# Reading a Binder Interface: Glutathione Peroxidase

The target is a bacterial glutathione peroxidase, and the binder is a 71-residue minibinder.

Target sequence: MESMTVYDFKVKTTDGSEKALAEYKGQVLLIVNTATGCGFTPQYEGLQNLYEQYQAQGFEVLDFPCNQFGHQAPGSNEEVADFCQLKYHTTFQTFAKIDVNGENEDPLYSYLKSAQGGLLNKAVKWNFTKFLVDREGNVIKRYASQTKPEEIAKDIEAQL

Starting binder, the first template: QHHHPSRKILILRMLYQLAARIIDAFLIANGNDDDDDDDYDYGGENEEVDAFVDAIDALMKQLDRMIEALQ

Predicted structure:
Amino acid sequence: MESMTVYDFKVKTTDGSEKALAEYKGQVLLIVNTATGCGFTPQYEGLQNLYEQYQAQGFEVLDFPCNQFGHQAPGSNEEVADFCQLKYHTTFQTFAKIDVNGENEDPLYSYLKSAQGGLLNKAVKWNFTKFLVDREGNVIKRYASQTKPEEIAKDIEAQL
Amino acid sequence: QHHHPSRKILILRMLYQLAARIIDAFLIANGNDDDDDDDYDYGGENEEVDAFVDAIDALMKQLDRMIEALQ
């Protein structure tokens, strides 16, 4: 009867402490795997713009750095988070680096890829793949790397 | 101690980095014209784009294996 949601998962912050995604109950979430050295890094600005525009209405961006695509997220968790804050002035949450595909993929990403919202269990293809999560923790849509953050704004608004 | 990388390893690493940049450029270029409002993209996915990315990713994985075997 009860199905899984993103709230069943815990992730690590950059200082190594655990954060339960249940802490985000009631908010619309955009979950993104990112890389600091890829051609899509300008999308950090678009993600920050979405966060600034919608956070007060219950919206969060959850940033998961990942080094699996082209080895484009090198460095420590602190160095990655500092890059985002210093260069793109991001104020949304950047988490510890994770794997999103393969034997050691983070359980959150196993769930996101197989989530019930009609999504197929497809591997993440590249940096800046996004998953939209409704206020009840259900994955409702996945966006490829080339989909710019501003193109997602209408879908976010529909879930607010 | 440190392992001295051969010229072959350096070339393979350079090819790997180039392949990653090709994927970046290809995906950026294939942020297609949005005049078609049907939104069939399944959240931005396209079978031909995915197939190209998968092919280059397979090359990159082979390059990683070759580099690892030489170390």

The structures and outcomes described here are all computed, with each interface scored on a predicted model, and none is measured.

## 1. Y16K, A20M, D39E

Is this binder predicted to improve with Y16K, A20M and D39E together? It appears not; modelled binding worsens by a wide margin, and the template stays. In the template, Y16 on helix 1 rests against the target's G70 and H71 and hydrogen-bonds to H71. A20, one turn along, sits against W126, and D39 in the loop only grazes K141. With the swaps, the model settles on no trustworthy pose, so the new contacts can't be read. One possible reason is that K16 puts a charge where Y16 was packing, but the trial doesn't separate the three swaps.

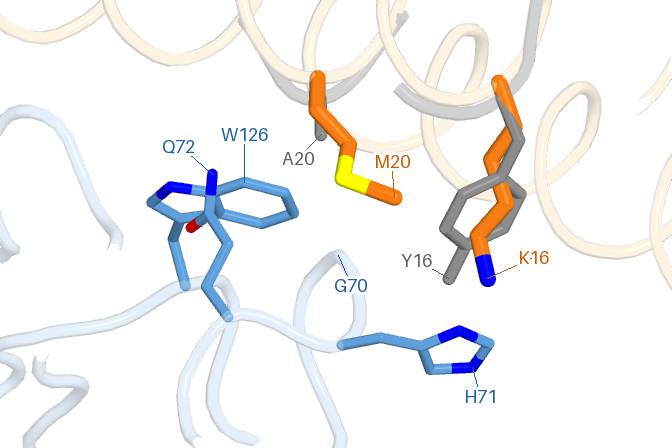
Y16K and A20M laid onto the earlier design's pose, near the target's G70, H71, Q72 and W126 (old side chains gray, new ones orange, target residues blue). Each close-up shows one of several predicted models, with close polar atoms joined by dashes; the description keeps to bonds found in a majority of the models.

## 2. A20M, D39A, Y42K

Categorise A20M, D39A and Y42K as a set: affinity-enhancing, affinity-reducing or affinity-neutral? Affinity-reducing by prediction, and strongly so; the template is unchanged. A20 again starts against W126, while the loop residues D39 and Y42 make only slight contact with the target's K141 and R142. Once more no dependable pose emerges. A20M is common to both trials so far, and methionine is much larger than alanine, so crowding at W126 is a fair suspicion. It remains one, because A20M has not been tried alone.

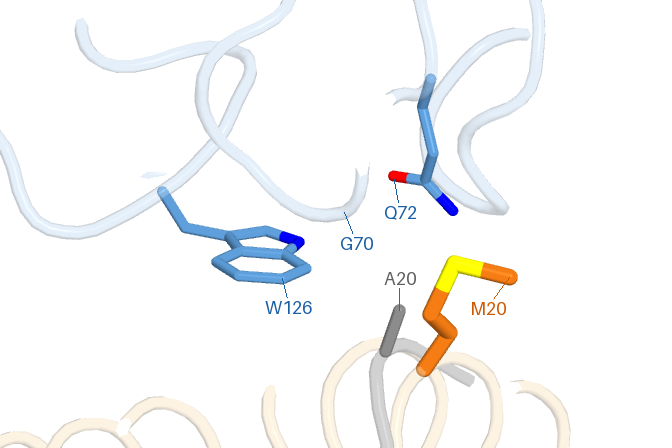
A20M, with the target's G70, Q72 and W126.

## 3. Y16I

I'd be thankful to know whether the Y16I variant is predicted to lose or gain affinity relative to the template. It gains, and Y16I is carried forward. The contact list alone would not suggest this. Y16 touches G70 and H71 and hydrogen-bonds to H71, whereas I16 keeps only the packing on G70. Elsewhere, R21 loses its hydrogen bond to the backbone of G37, and E45 loses its salt bridge with R142. The contacts therefore don't explain the gain; perhaps a compact, nonpolar side chain simply suits the surface at G70 better.

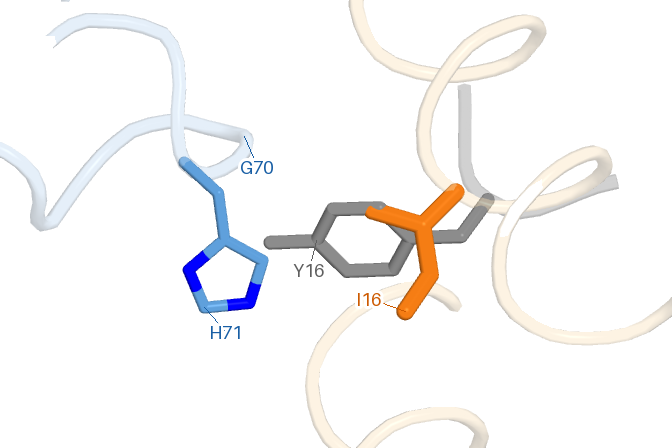
Y16I, with the target's G70 and H71.

## 4. G31S, D50E, V53I, D64Q

True or false: with G31S, D50E, V53I and D64Q, the binder is predicted to bind less well than the template. True, it is expected to bind less well, and none of the four is kept. Yet several contacts look richer. S31 in the loop gains a hydrogen bond to the backbone of Q146, which G31 only brushed. On helix 2, D50 packs on K125, while E50 forms a salt bridge with K122 instead, and I53 packs on K125 where V53 hardly reached it. Q64 keeps D64's hydrogen bond to H71 but loses the packing there. That loss may contribute, though it is a thin explanation for the result.

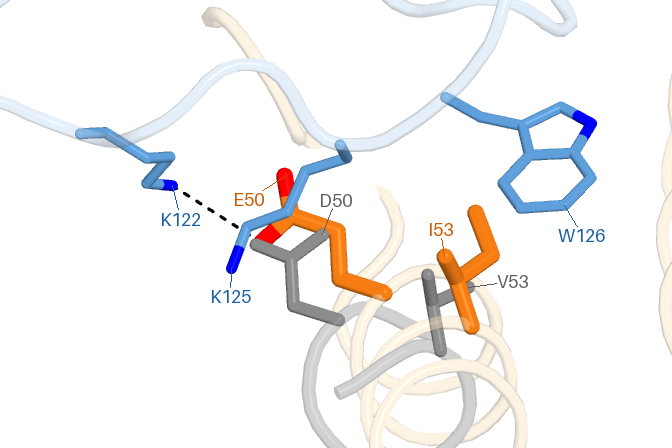
D50E and V53I, with the target's K122, K125 and W126.

## 5. D35K, G43V, E45M

Is the binder predicted to improve with D35K, G43V and E45M? It appears so, and all three swaps join the template. None of these loop positions has a steady target contact beforehand. Afterwards the pose shifts: V43 pairs backbone to backbone with R142 and A144, packs on Y143, and makes a further hydrogen bond from its backbone to T147. M45 packs on K125 and A144, while K35 still touches nothing steadily. L27 also gains packing on Q146, and Y42 on A144. Nonpolar side chains at 43 and 45 probably help the loop settle on the target, but the credit is shared.

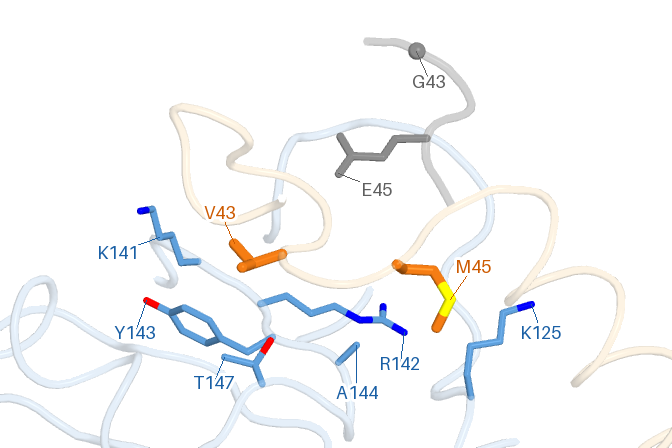
G43V and E45M, with the old binder laid onto the new pose, near the target's K125, K141, R142, Y143, A144 and T147.

## 6. I28M, N32L, V49H

Categorise I28M, N32L and V49H: affinity-enhancing, affinity-reducing or affinity-neutral? Affinity-neutral, by prediction, and the template stays as it is. On helix 1, I28 packs on the target's F40, and M28 reaches G39 as well. N32 in the loop loses its faint touch on Q146 when it becomes leucine, and position 49 on helix 2 barely meets Q146 either way. Nearby, D50 gains packing on K125 while L27 gives up Q146. Small gains and losses may simply cancel.

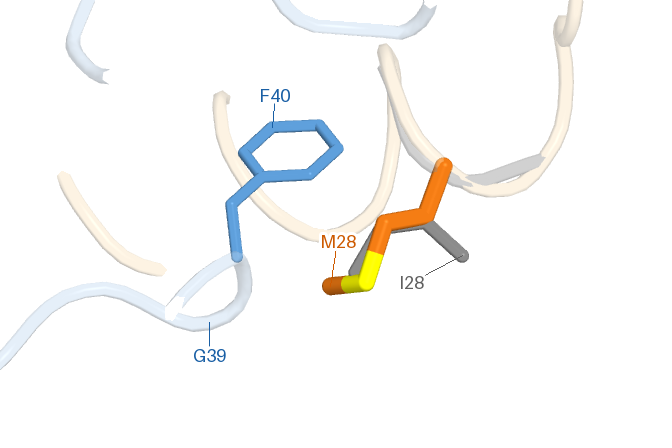
I28M, with the target's G39 and F40.

## 7. I23L, D24R, Y42M

Does the I23L, D24R and Y42M variant lose or gain predicted affinity relative to the template? It loses, and heavily, so the template stands. D24 on helix 1 is busy: it packs on C38 and G39, hydrogen-bonds to the backbone of G39, and hydrogen-bonds to Q72 and W126. I23 lies against W126, and Y42 in the loop packs on R142 and A144 with a hydrogen bond to R142. The variant yields no pose firm enough to interpret. D24R reverses the charge in the middle of that hydrogen-bonding group, which is a likely cause, though the other two swaps could share the blame.

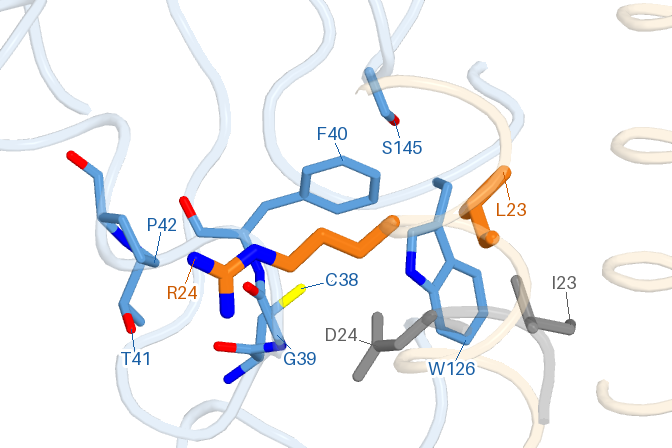
D24R and I23L laid onto the earlier design's pose, near the target's C38, G39, F40, T41, P42, W126 and S145.

## 8. Y40D

True or false: with Y40D, the binder is predicted to bind less well than the template. False; it is expected to bind about equally well, and the template keeps Y40. This loop residue touches I140, K141 and R142 only lightly, and D40 retains just a faint contact with K141. Exchanging an aromatic ring for a small acid is a drastic change in chemistry, but where the side chain does so little, there is probably little to lose.

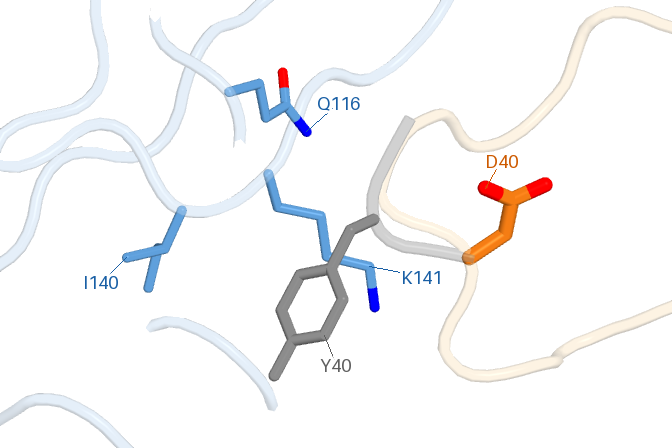
Y40D, with the target's Q116, I140 and K141.

## 9. L27F

Is the binder predicted to improve with L27F? It appears not; modelled binding becomes far worse, and L27 stays. L27 on helix 1 packs on the target's F40, W126 and Q146. F27 holds all three and adds S145, so the contacts fail to explain the drop. A bulkier, flat aromatic ring may fit this spot poorly even while touching more of it. Because this is a single swap, the predicted loss belongs to position 27 alone.

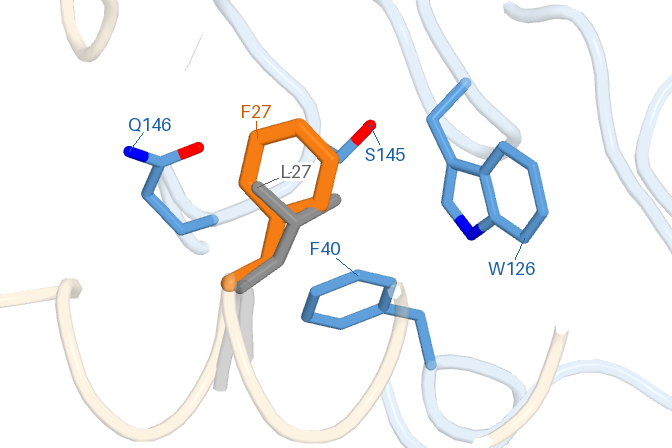
L27F, with the target's F40, W126, S145 and Q146.

## 10. L27Q

Categorise L27Q: affinity-enhancing, affinity-reducing or affinity-neutral? Affinity-reducing, by prediction, so leucine remains in the template. Q27 still packs on the target's F40 and W126 but loses Q146, while D50 on helix 2 picks up packing on K125. Glutamine is close to leucine in size but polar, and a polar side chain probably gains less from lying against two aromatic residues. Again the swap stands alone, so the effect can be placed at this position.

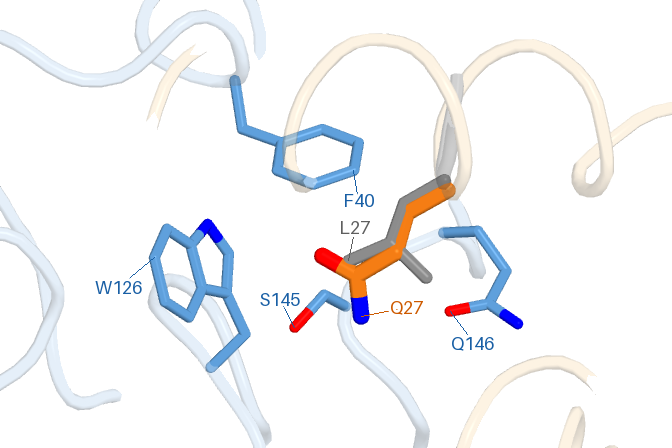
L27Q, with the target's F40, W126, S145 and Q146.

## 11. L27Y, Y40F, D41A

Would the L27Y, Y40F and D41A variant be predicted to lose or gain affinity relative to the template? It loses affinity, and the template is kept. Y27 packs on the same three target residues as L27: F40, W126 and Q146. The binder's new F40 just grazes K141. D41 lightly touches Q116, L120 and R142, whereas A41 pairs backbone to backbone with R142, and D50 gains packing on K125. Nothing in these contacts accounts for the loss. An ill-fitting aromatic ring at 27 is one possibility, but this trial can't isolate it.

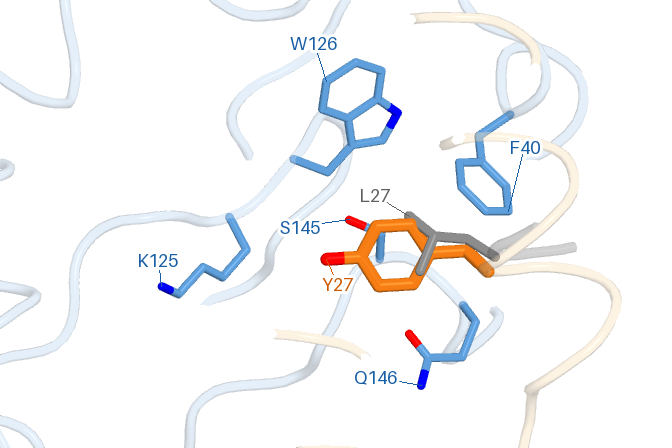
L27Y, with the target's F40, K125, W126, S145 and Q146.

## 12. D24H

True or false: with D24H, the binder is predicted to bind as well as the template. False; it is expected to bind far less well, and D24 is retained. The aspartate packs on C38 and G39, hydrogen-bonds to the backbone of G39, and also hydrogen-bonds to Q72 and W126. With histidine there, the modelling gives no reliable placement, so no replacement contacts can be described. Histidine is larger and lacks aspartate's negative charge, which probably makes it a poor stand-in. Here a single swap carries the whole predicted loss.

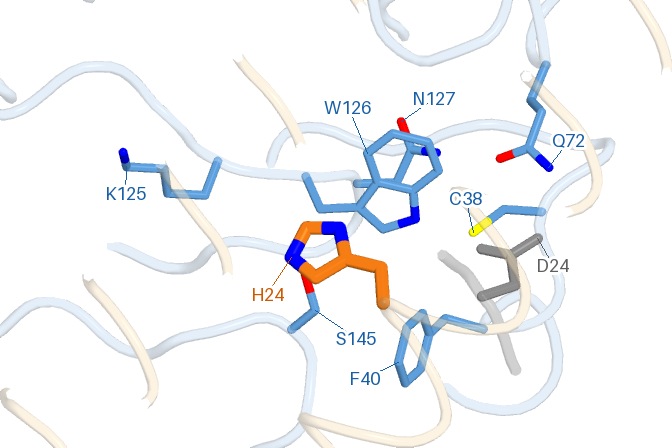
D24H laid onto the earlier design's pose, near the target's C38, F40, Q72, K125, W126, N127 and S145.

## 13. V53E

Is the binder predicted to improve with V53E? It appears not; the predicted loss is large, and V53 stays. On helix 2, V53 makes only a slight contact with the target's K125. An acid facing a lysine sounds attractive on paper, yet the variant has no pose that can be trusted, so there is no sign that a salt bridge forms. The contacts can't explain so large an effect. Perhaps this position simply tolerates a charge badly where a nonpolar side chain was.

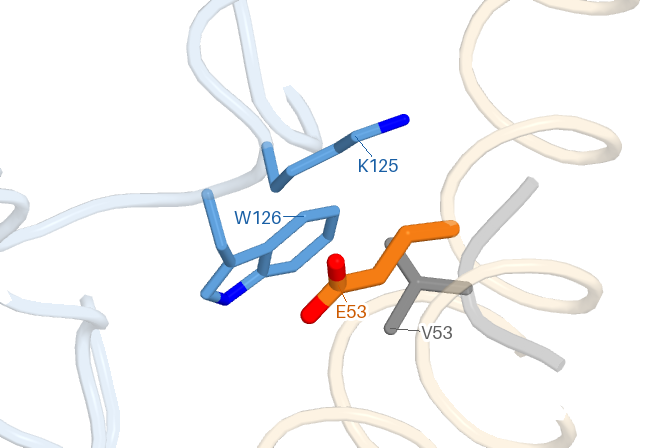
V53E, with the target's K125 and W126.

## 14. I16L, N30K, D50Y

Categorise I16L, N30K and D50Y: affinity-enhancing, affinity-reducing or affinity-neutral? Strongly affinity-reducing, by prediction, and the template holds. The pose shifts. I16 packs on G70 and H71, but L16 has no steady contact; N30's faint touch on Q146 disappears with lysine; and D50's salt bridge with K125 becomes packing by Y50. A20 loses Q72 and W126, and L27 loses Q146. In return, D24 packs on W126, I28 on G39, and D41 forms a salt bridge with K125. The lost nonpolar packing along helix 1 probably outweighs those gains, whichever swap sets it off.

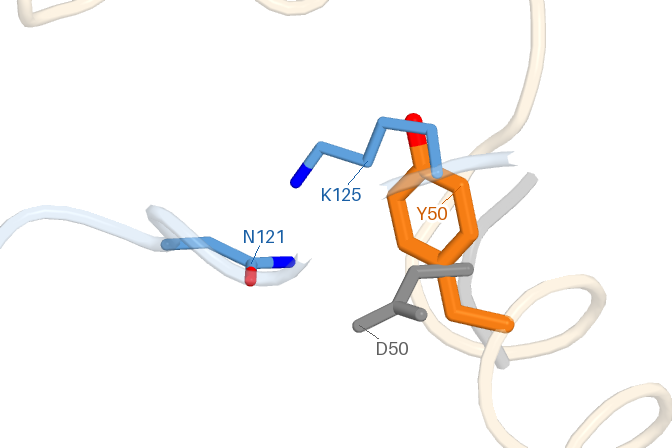
D50Y, with the old binder laid onto the new pose, near the target's N121 and K125.

## 15. I23V, Y42V, D50V, D57N

Does the variant with I23V, Y42V, D50V and D57N lose or gain predicted affinity relative to the template? It gains, and all four swaps are carried forward. V23 still packs on W126. V42 gives up Y42's hydrogen bond to R142 and its packing on R142 and A144, keeping slight contact with Q116 and R142. V50 trades a salt bridge with K125 for a light touch. N57 on helix 2 is the clear newcomer: D57 had no steady contact, while N57 hydrogen-bonds to the backbone of K125 and packs on W126. Those new contacts may drive the gain, though no swap is tested alone.

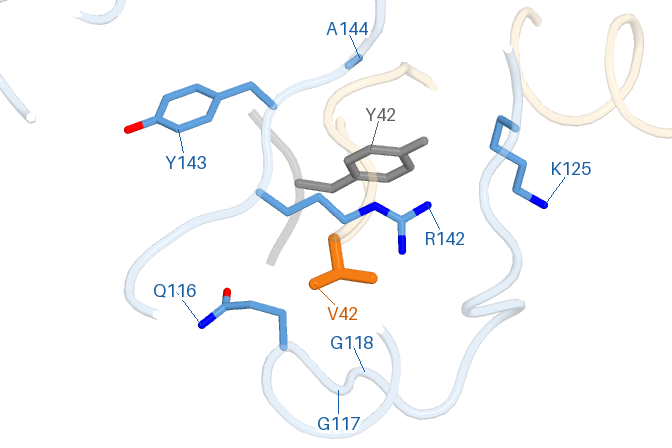
Y42V, with the target's Q116, G117, G118, K125, R142, Y143 and A144.

## 16. V23A, L27M, I28L, M60H

True or false: with V23A, L27M, I28L and M60H, the binder is predicted to bind less well than the template. True, and by a wide margin; the template stays. Most contacts survive. A23 still packs on W126, L28 on the target's F40, and M27 on F40, W126 and Q146, with its backbone hydrogen bond to Q146 intact. On helix 2, M60 packs on G70 and W126, while H60 keeps only W126; I56 gains W126. Swapping nonpolar methionine for polar histidine may hurt, but the contacts hardly explain so large a drop.

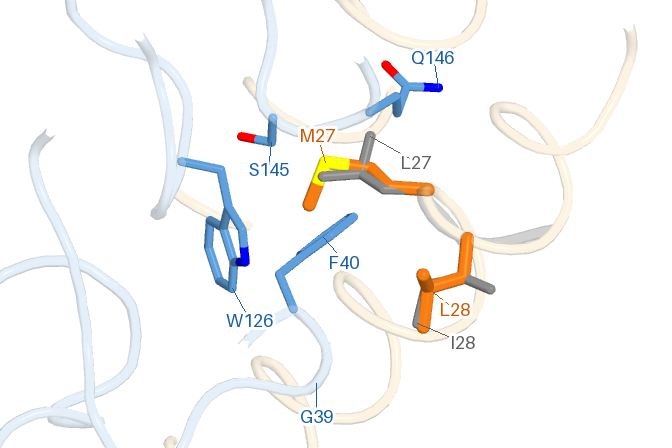
L27M and I28L, with the target's G39, F40, W126, S145 and Q146.

## 17. A29K, M45E, L59R

Is the binder predicted to improve with A29K, M45E and L59R? It appears not; modelled binding is much worse, and the template is unchanged. A29 on helix 1 and L59 on helix 2 have no steady target contact, while M45 in the loop packs on K125 and A144. The variant's pose is too uncertain to show what replaces them. All three swaps put a charge where a nonpolar side chain was, which may be the common trouble, but their separate effects are unknown.

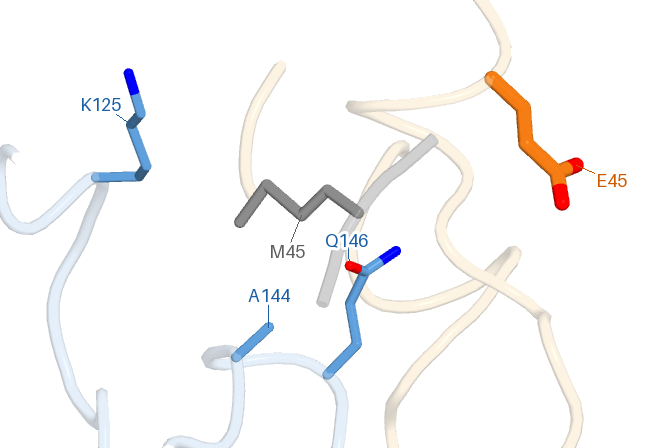
M45E laid onto the earlier design's pose, near the target's K125, A144 and Q146.

## 18. R21H, G44N, V53I

Categorise R21H, G44N and V53I: affinity-enhancing, affinity-reducing or affinity-neutral? Affinity-reducing, by prediction, so the template remains. R21 on helix 1 lightly touches Q72, and G44 in the loop lightly touches A144 and Q146; H21 and N44 hold nothing steadily. I53 packs on K125 just as V53 does. Around them, E47 gains L120 and V50 gains L119 and L120, but D24 loses its packing on C38 and N57 its packing on W126. Losing those two established contacts probably matters more than the new ones.

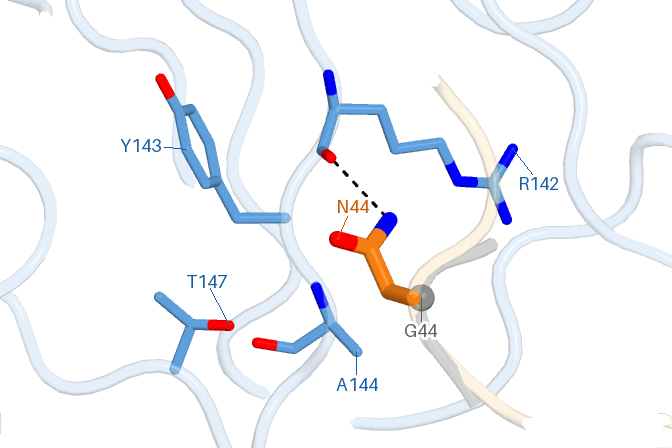
G44N, with the target's R142, Y143, A144 and T147.

## The final design

The overall best is the template from trial 15, carrying Y16I, I23V, D35K, Y42V, G43V, E45M, D50V and D57N. It is predicted to bind far better than the starting design, with a confidently modelled interface.

Final binder: QHHHPSRKILILRMLIQLAARIVDAFLIANGNDDKDDDDYDVVGMNEEVVAFVDAINALMKQLDRMIEALQ

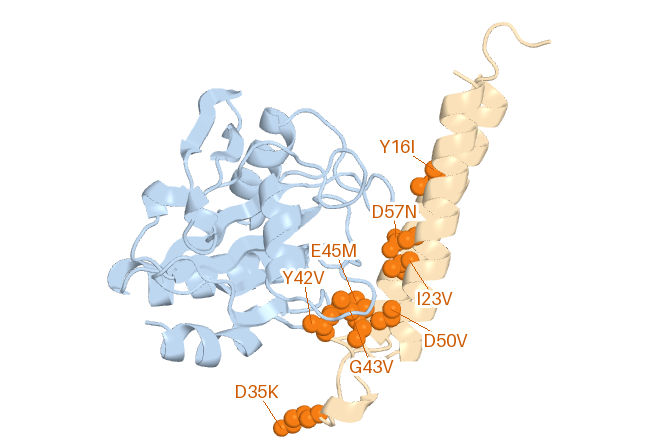
The whole final complex, with the target pale blue, the binder pale orange, and the side chains that differ from the start shown as orange spheres.

## What this target wants from a binder

The predictions favor a nonpolar helix 1 with one well-placed acid. D24 is that acid, reaching C38, G39, Q72 and W126; histidine alone there is costly, and arginine appears in a losing set. L27 lies against the target's F40, W126 and Q146, and phenylalanine and glutamine each lose on their own, so both shape and polarity seem to matter. At 16, isoleucine beats tyrosine. Alanine at 20 and valine at 23 suit W126, though their alternatives were tested only in groups.

In the loop, V43 and M45 lie along K125, R142 and A144. They arrived together with D35K, so their separate worth is unknown. Position 40 is more forgiving.

On helix 2, V53 should stay nonpolar, since glutamate alone is predicted to be very harmful. N57, with its contacts to K125 and W126, looks useful but is not isolated. M60 packs on G70 and W126. D54, which bonds with N121 and K125, was never varied.

What to avoid is a new charge at a nonpolar position, an aromatic ring at 27, or any replacement for D24 that gives up its acid. Contact counting is a weak guide too: some variants keep or add contacts and are still predicted to bind less well.